Engineer: The target is a DUF5675 domain-containing protein: MKTVQIYRTWHDKSEPTSKQTLGFMTVQDEFGRPLFAGICMERGWVDNKKMVSCIPVGLYEIRLEKSPRFNRLLWEVYGVENRSECKFHAANYWFQLNGCIAPGQLLKDINKDGYYDVTNSRNTLNNFHAAMGNDTRAILHISNK

The starting design is a 63-residue minibinder: MSEDEKNGYDFEKVKEFVLAFMRENDLDEEDREVLITFLEGIKVKLKNPEKIRAAEALIEKLR

In silico complex, binder last:
């Protein structure tokens, strides 16, 4: 099974609520060979609260599922305590995420809200899907620096 | 727009993120392994030889 790794390295310290987390995202094949890399953006950590927080660190199964919201196949994270609909999808700004993961490339604050944004999220998501090939299941490992 | 940017990688922005992380942290073994894996993943799609060499140089520095 392929492994997707997210290593969260940048954590927004805003009060009263952390808004953004950035990390390194990679895909490796069954032999540990790198197939893909990108920056990923998530919401900040807020005690796994629905609609606000990124999901906890740990190991998850991810599955390729049809998303009614996006009308396409997207990778969904399974087994997240008290969460549902946690997916990899395209987004450029932190506030567009509700526990989902947006792959992309780092960009300056393009909407002037004081947070990093990601660019090229749609193309990066497509490259992630291509790296997964014909697989429909994989392992996701999320860790903090 | 370079060939690598058309393929979804702005290498200079990715490189700056990696370098910032290296500058701001005392790297342990896990950090080095993560960065090497990340840079190898970036390299898979790079086509510009100068950018490939830059990625390889960073990987060797991290080893």
């Amino acid at each position: 099974m392929k492994t997707v790794q997210i290593y969260r390295t940048w954590h927004d310290k805003s009060e009263p609520t952390s808004k953004q987390t950035l990390g390194f995202m990679t895909v490796q094949d069954e032999f540990g060979r790198p197939l893909f890399a990108g920056i990923c953006m998530e919401r900040g950590w807020v005690d796994n609260k629905k609609m606000v927080s990124c999901i906890p660190v740990g190991l998850y199964e991810i599955r390729l599922e049809k998303s009614p919201r996006f009308n396409r196949l997207l990778w969904e994270v399974y087994g997240v305590e008290n969460r549902s609909e946690c997916k990899f999808h395209a987004a450029n700004y932190w506030f567009q995420l509700n526990g989902c993961i947006a792959p992309g490339q780092l960009l300056k604050d393009i909407n002037k809200d004081g947070y990093y944004d990601v660019t090229n999220s749609r193309n990066t998501l497509n490259n992630f899907h291509a790296a997964m090939g014909n697989d429909t299941r994989a392992i996701l490992h999320i860790s903090n620096k | 727009m370079s060939e690598d940017e058309k393929n979804g990688y702005d290498f200079e922005k990715v490189k700056e993120f990696v370098l910032a992380f290296m500058r701001e942290n005392d790297l342990d073994e896990e950090d080095r392994e993560v960065l090497i894996t990340f840079l190898e993943g970036i390299k898979v799609k790079l086509k510009n030889p100068e950018k490939i060499r830059a990625a390889e140089a960073l990987i060797e520095k991290l080893r």

Where do they meet?

Analyst: The binder's second and third helices lie against target strands carrying Y7, F24, T26 and A37, while the loop after its first helix reaches target Q105. All structures and effects on binding here are computed predictions, not laboratory measurements.

Engineer: The first round is Y9→L + F21→Y. Binder Y9 hydrogen-bonds to the backbone of target A37, and binder F21 rests against target T9, F24 and K145. Would this variant improve on the start?

Analyst: No, it is a predicted setback. The leucine only grazes target Q105, and the new tyrosine keeps just target T9. Either the lost hydrogen bond or the reduced ring packing could be responsible.

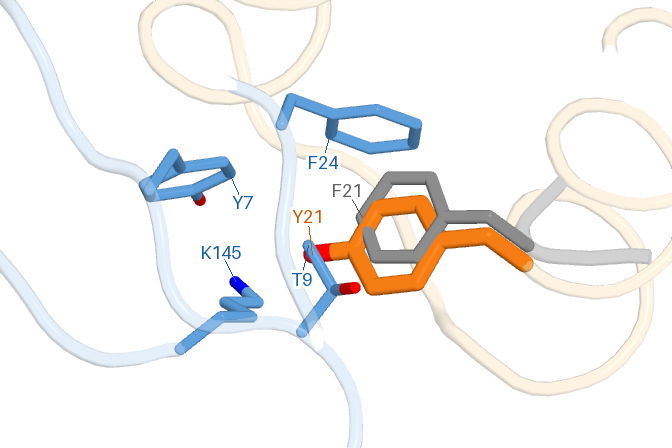
F21→Y, with the old side chain gray, the new one orange, and target Y7, T9, F24 and K145 blue. These views use one predicted model apiece and draw its polar contacts as dashes; the discussion ignores those that don't recur across predictions.

Engineer: Binder K45, in helix 3, has no steady partner. Could K45→N weaken the interaction?

Analyst: Unlikely; predicted binding stays similar. The asparagine just brushes target F36, probably too lightly to matter. The start remains the current lead.

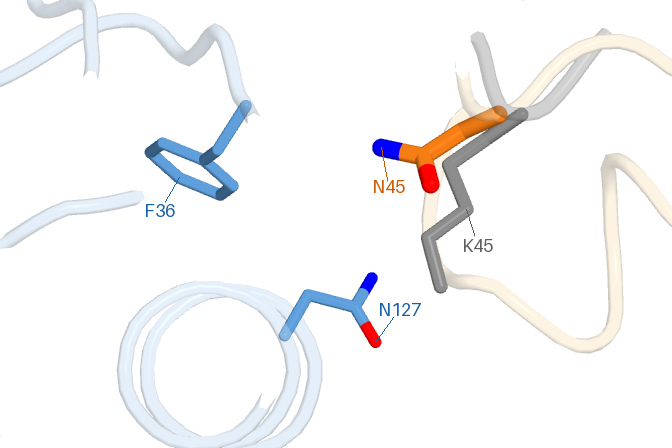
K45→N with target F36 and N127.

Engineer: Does F21→Q, replacing the helix 2 ring that meets target T9, F24 and K145, disrupt association?

Analyst: Yes, severely, in the prediction. The binder cannot be placed reliably. Polar, flexible glutamine is presumably a poor substitute for a hydrophobic ring beside target F24.

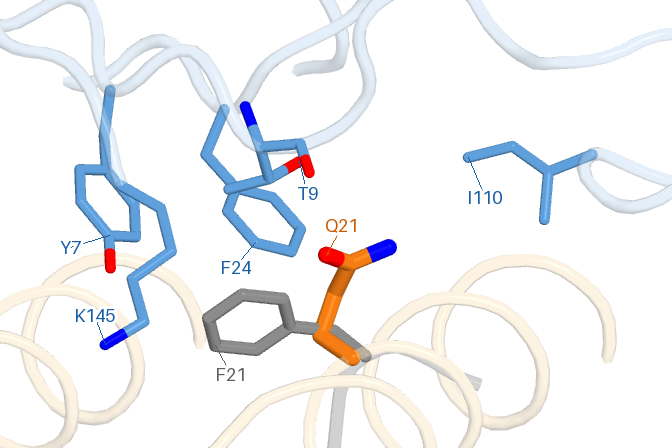
F21→Q with target Y7, T9, F24 and K145.

Engineer: Binder G8 makes a backbone hydrogen bond to target Q105, binder Y9 bonds to target A37, and binder F38 covers target F24, T26, A37, G38 and I39. What does G8→T + Y9→D + F38→V do to the strength of the complex?

Analyst: It is predicted to weaken it greatly, leaving no trustworthy arrangement. Valine probably cannot fill the ring's space, though the loop changes may contribute too.

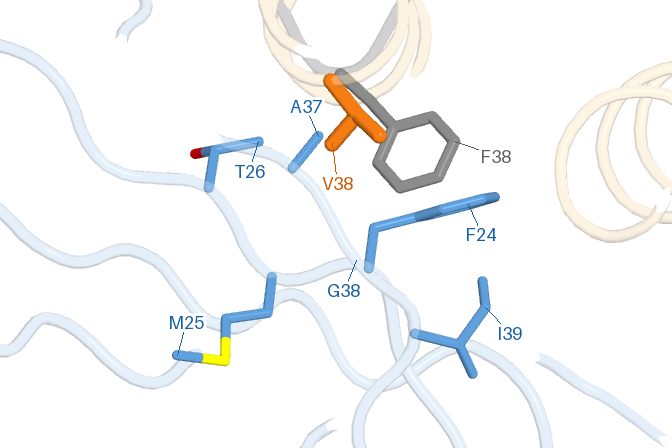
F38→V laid onto the earlier pose, with target F24, T26, A37, G38 and I39.

Engineer: Binder T37, in helix 3, touches target T26 and Q28. Would T37→M improve the current lead?

Analyst: No, it is modelled as a lateral move. The longer methionine keeps both partners and reaches target Q5, but that polar neighbour may offer little hydrophobic reward.

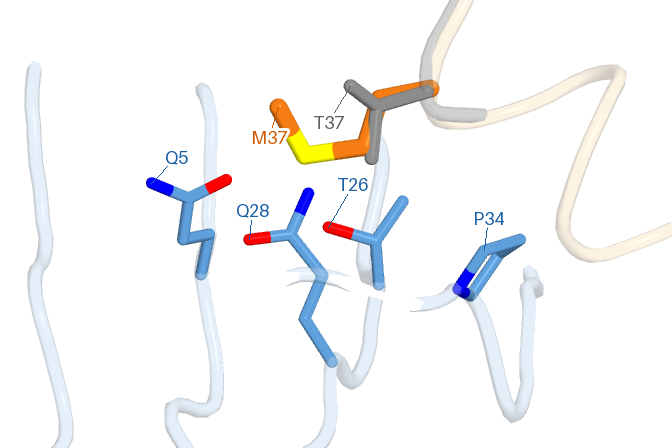
T37→M with target Q5, T26, Q28 and P34.

Engineer: Binder G8 and D10 both make backbone hydrogen bonds to target Q105, and binder V34 sits against target Y7 and F24. Could G8→S + D10→N + V34→T weaken the interaction?

Analyst: Yes, weaker binding is expected. Serine has no steady contact, asparagine touches target Q105 without the bond, and threonine loses target F24. Bonds to target N127 and A37 also disappear. A shifted loop and a more polar helix face are both plausible causes.

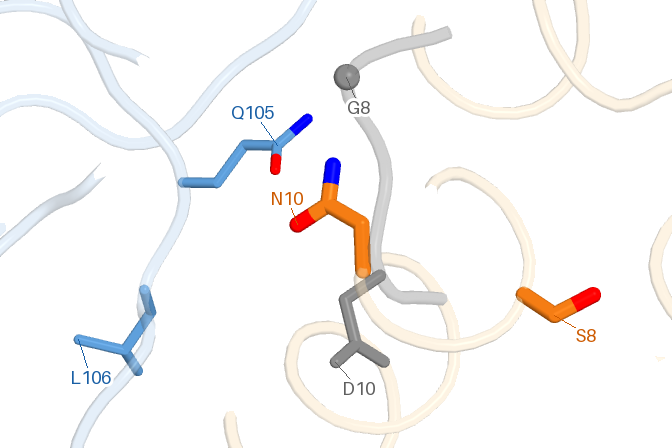
G8→S + D10→N with target Q105 and L106, the old binder laid onto the new pose.

Engineer: Binder N7 makes a backbone hydrogen bond to target N127, binder E30 touches target Y7, and binder L35 meets target F24. Does N7→G + E30→I + L35→E disrupt association?

Analyst: Yes, predicted association suffers badly, with no dependable placement. Burying a charge against target F24 could be costly, but this round cannot separate the changes.

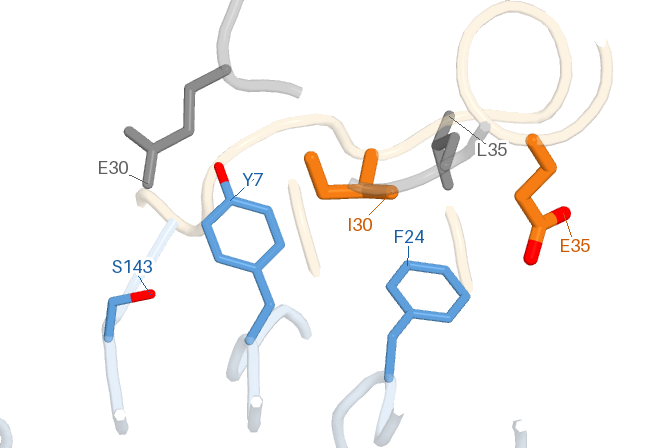
E30→I + L35→E laid onto the earlier pose, with target Y7, F24 and S143.

Engineer: What does F38→L alone do to the complex, given that this helix 3 ring spans target F24, T26 and A37 through I39?

Analyst: It weakens the modelled complex. Leucine keeps target F24, T26 and A37 but misses G38 and I39, and the binder's loop loses hydrogen bonds. The patch seems to need the ring's breadth as well as its hydrophobicity.

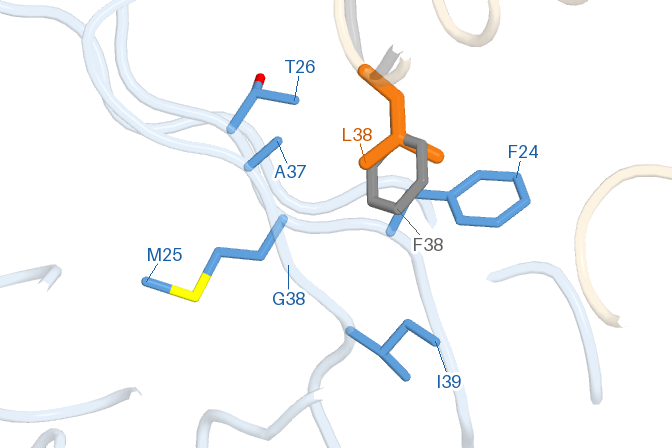
F38→L with target F24, T26, A37, G38 and I39.

Engineer: Binder D31, in helix 3, hydrogen-bonds to target Y7 and forms a salt bridge with target K145. Would D31→E be an improvement?

Analyst: No, a large predicted setback, and the binding arrangement becomes uncertain. The charge is unchanged, so the extra methylene probably pushes the carboxylate out of position for those partners.

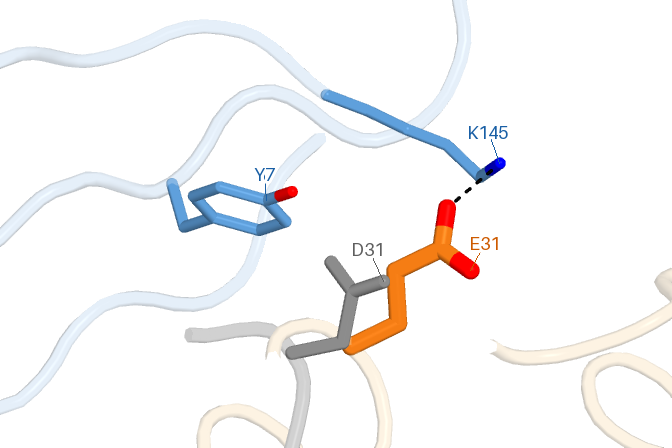
D31→E with target Y7 and K145.

Engineer: Binder Y9 bonds to the backbone of target A37, while binder V44, in helix 3, skims target P34 and L35. Could Y9→M + V44→M weaken the interaction?

Analyst: Unlikely; it is computed to stay similar. Binder M44 settles against target P34 and L35, while binder M9 only grazes target L106, and bonds to target A37, Q105 and N127 are lost. Gains and losses may cancel.

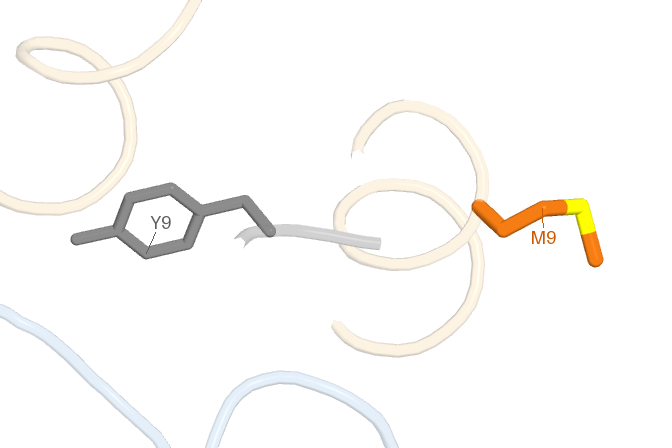
Y9→M, with the old binder laid onto the new pose.

Engineer: Binder F17, in helix 2, contacts target F24, I39 and L106, and binder K45 has no steady partner. Does F17→T + K45→N disrupt association?

Analyst: No, predicted association is promoted, and this becomes the current lead. Threonine keeps only target F24, and asparagine makes no steady contact. Since K45→N alone is neutral, F17→T is the likely source. The contacts don't explain the gain, though a smaller residue might ease crowding.

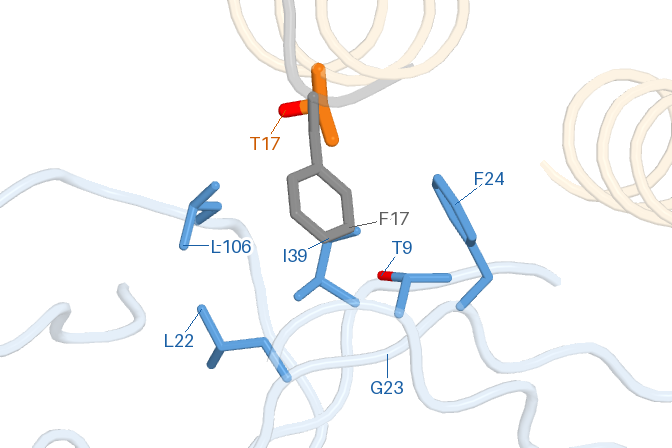
F17→T with target F24, I39 and L106.

Engineer: Along helix 3, binder E30 touches target Y7, binder E33 has no steady partner, and binder E40 meets target P34. Would E30→Y + E33→R + E40→K improve the current lead?

Analyst: Yes, a predicted improvement, and all three carry forward. Tyrosine lies against target Y7 and hydrogen-bonds to target Q5, arginine stays free, and lysine keeps target P34. Binder V34 loses target F24. The new ring or the more positive charge could help, but neither is isolated.

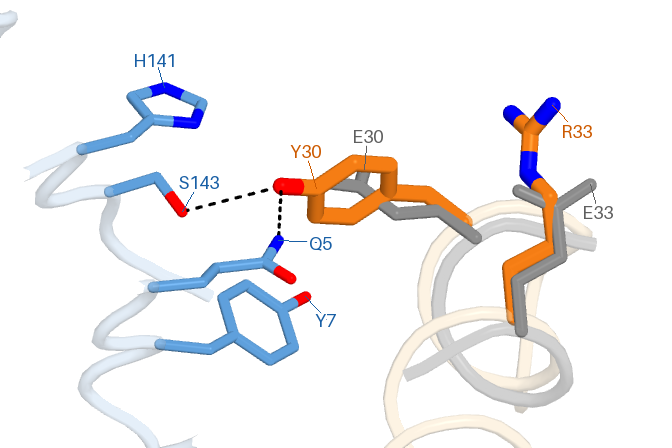
E30→Y + E33→R with target Q5, Y7, H141 and S143.

Engineer: Could L35→R, replacing the binder leucine against target F24, weaken the interaction?

Analyst: Yes, it is expected to weaken it sharply, and no reliable complex emerges. Together with the earlier variant carrying glutamate here, this suggests that the spot tolerates neither charge.

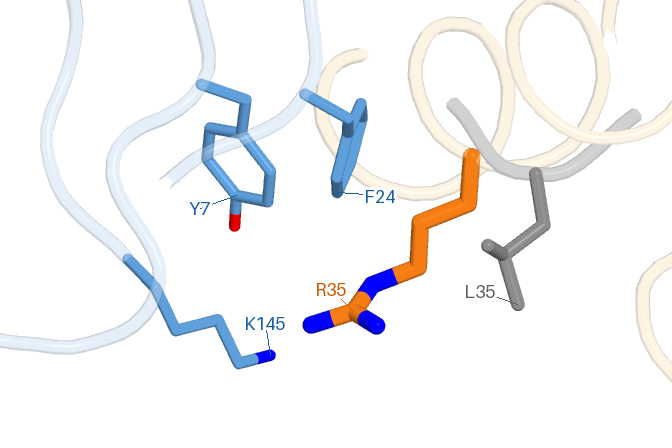
L35→R with target Y7, F24 and K145.

Engineer: Binder K13, in helix 2, leans on target L107. Does K13→E disrupt association?

Analyst: No, modelled association is essentially unaffected, and lysine stays. Glutamate touches target L106 and L107, and binder G8 gains a backbone bond to target N120. Against leucines, the side chain's carbon stem probably matters more than its charge.

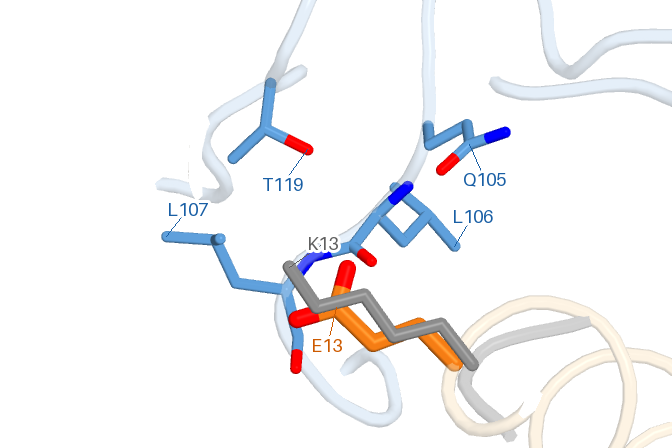
K13→E with target Q105, L106 and L107.

Engineer: Binder V14, also in helix 2, has no steady target contact. What does V14→I do to the complex?

Analyst: It strengthens it in the prediction and joins the current lead. Isoleucine only brushes target Q105, while binder Y9 gains target N127 and binder T17 loses target F24. The extra carbon may act indirectly, by adjusting how helix and loop sit.

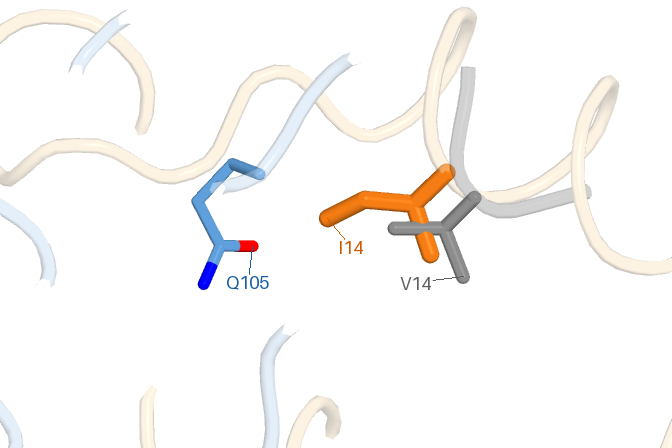
V14→I with target Q105.

Engineer: Binder Y30 now simply rests against target Y7. Would Y30→L improve the current lead?

Analyst: No, the prediction is a lateral move, so tyrosine stays. Leucine keeps the same partner, suggesting that an aromatic ring isn't essential here.

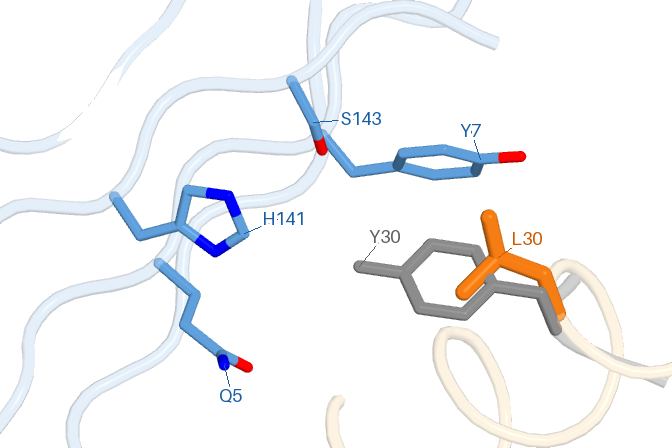
Y30→L with target Q5, Y7, H141 and S143.

Engineer: Binder G8 now lightly contacts target Q105, N120, N123, T124 and N127. Could G8→S alone weaken the interaction?

Analyst: Yes, weakening is predicted. Serine has no steady partner, binder Y9 loses target N127, and binder N45 loses a bond it has by now formed to the backbone of target L35. Glycine probably allows a close approach or backbone turn that a side chain hinders, consistent with both earlier variants that replace it.

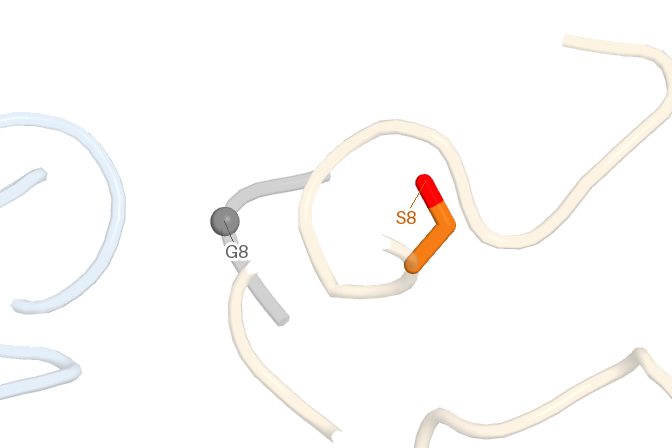
G8→S, with the old binder laid onto the new pose.

Engineer: Binder E12, in helix 2, has no steady partner, while binder Y30 and V34 both touch target Y7. Does E12→R + Y30→R + V34→I disrupt association?

Analyst: Yes, computed association is disrupted. Binder R12 stays free, binder R30 and I34 keep target Y7, and R30 bonds to the backbone of target N144. However, binder Y9 loses target N127 and binder V44 loses target L35. Those losses may outweigh the new bond, though no single change can be blamed.

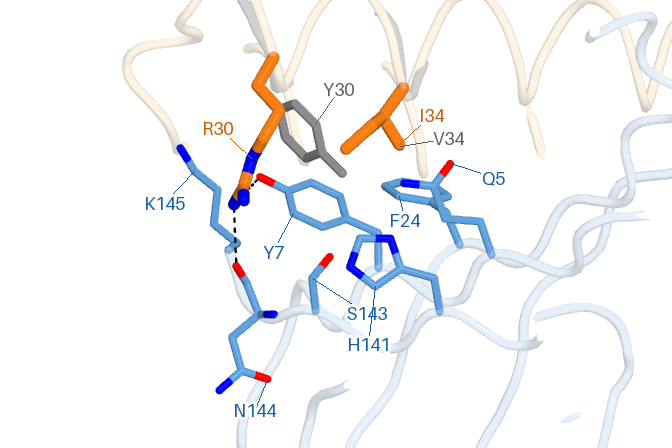
Y30→R + V34→I with target Y7, F24 and N144.

Engineer: Which design is best overall?

Analyst: The one carrying V14→I + F17→T + E30→Y + E33→R + E40→K + K45→N. It is predicted to be far better than the start, with a confidently modelled interface.

Its sequence is: MSEDEKNGYDFEKIKETVLAFMRENDLDEYDRRVLITFLKGIKVNLKNPEKIRAAEALIEKLR

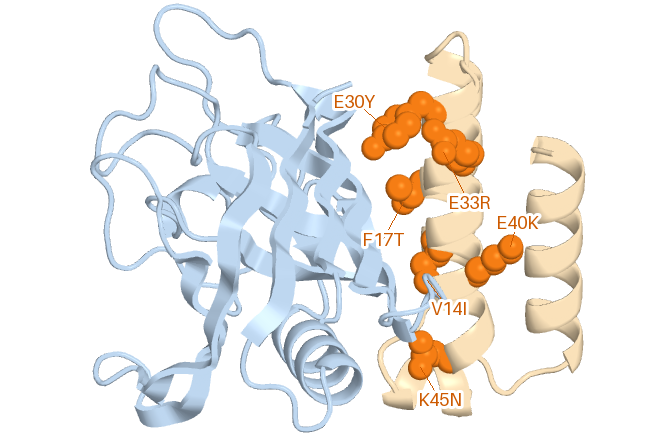
The whole final complex, target pale blue and binder pale orange, with side chains that differ from the start as orange spheres.

Engineer: What does this target want from a binder?

Analyst: The predictions favor a hydrophobic core around target F24, made of phenylalanines at binder positions 21 and 38 and leucine at 35. Beside it, they favor the short aspartate at binder position 31 to engage target Y7 and K145. Elsewhere on the binder, they prefer glycine at 8, isoleucine over valine at 14, and apparently threonine over phenylalanine at 17.

Binder position 30 accepts tyrosine or leucine against target Y7, and binder positions 13, 37 and 45 tolerate the alternatives tried. Binder R33 and K40 are supported only as a group with Y30. The predictions argue against a polar side chain at binder position 21, a smaller one at 38, a charge at 35, a longer acid at 31, or a side chain added at 8.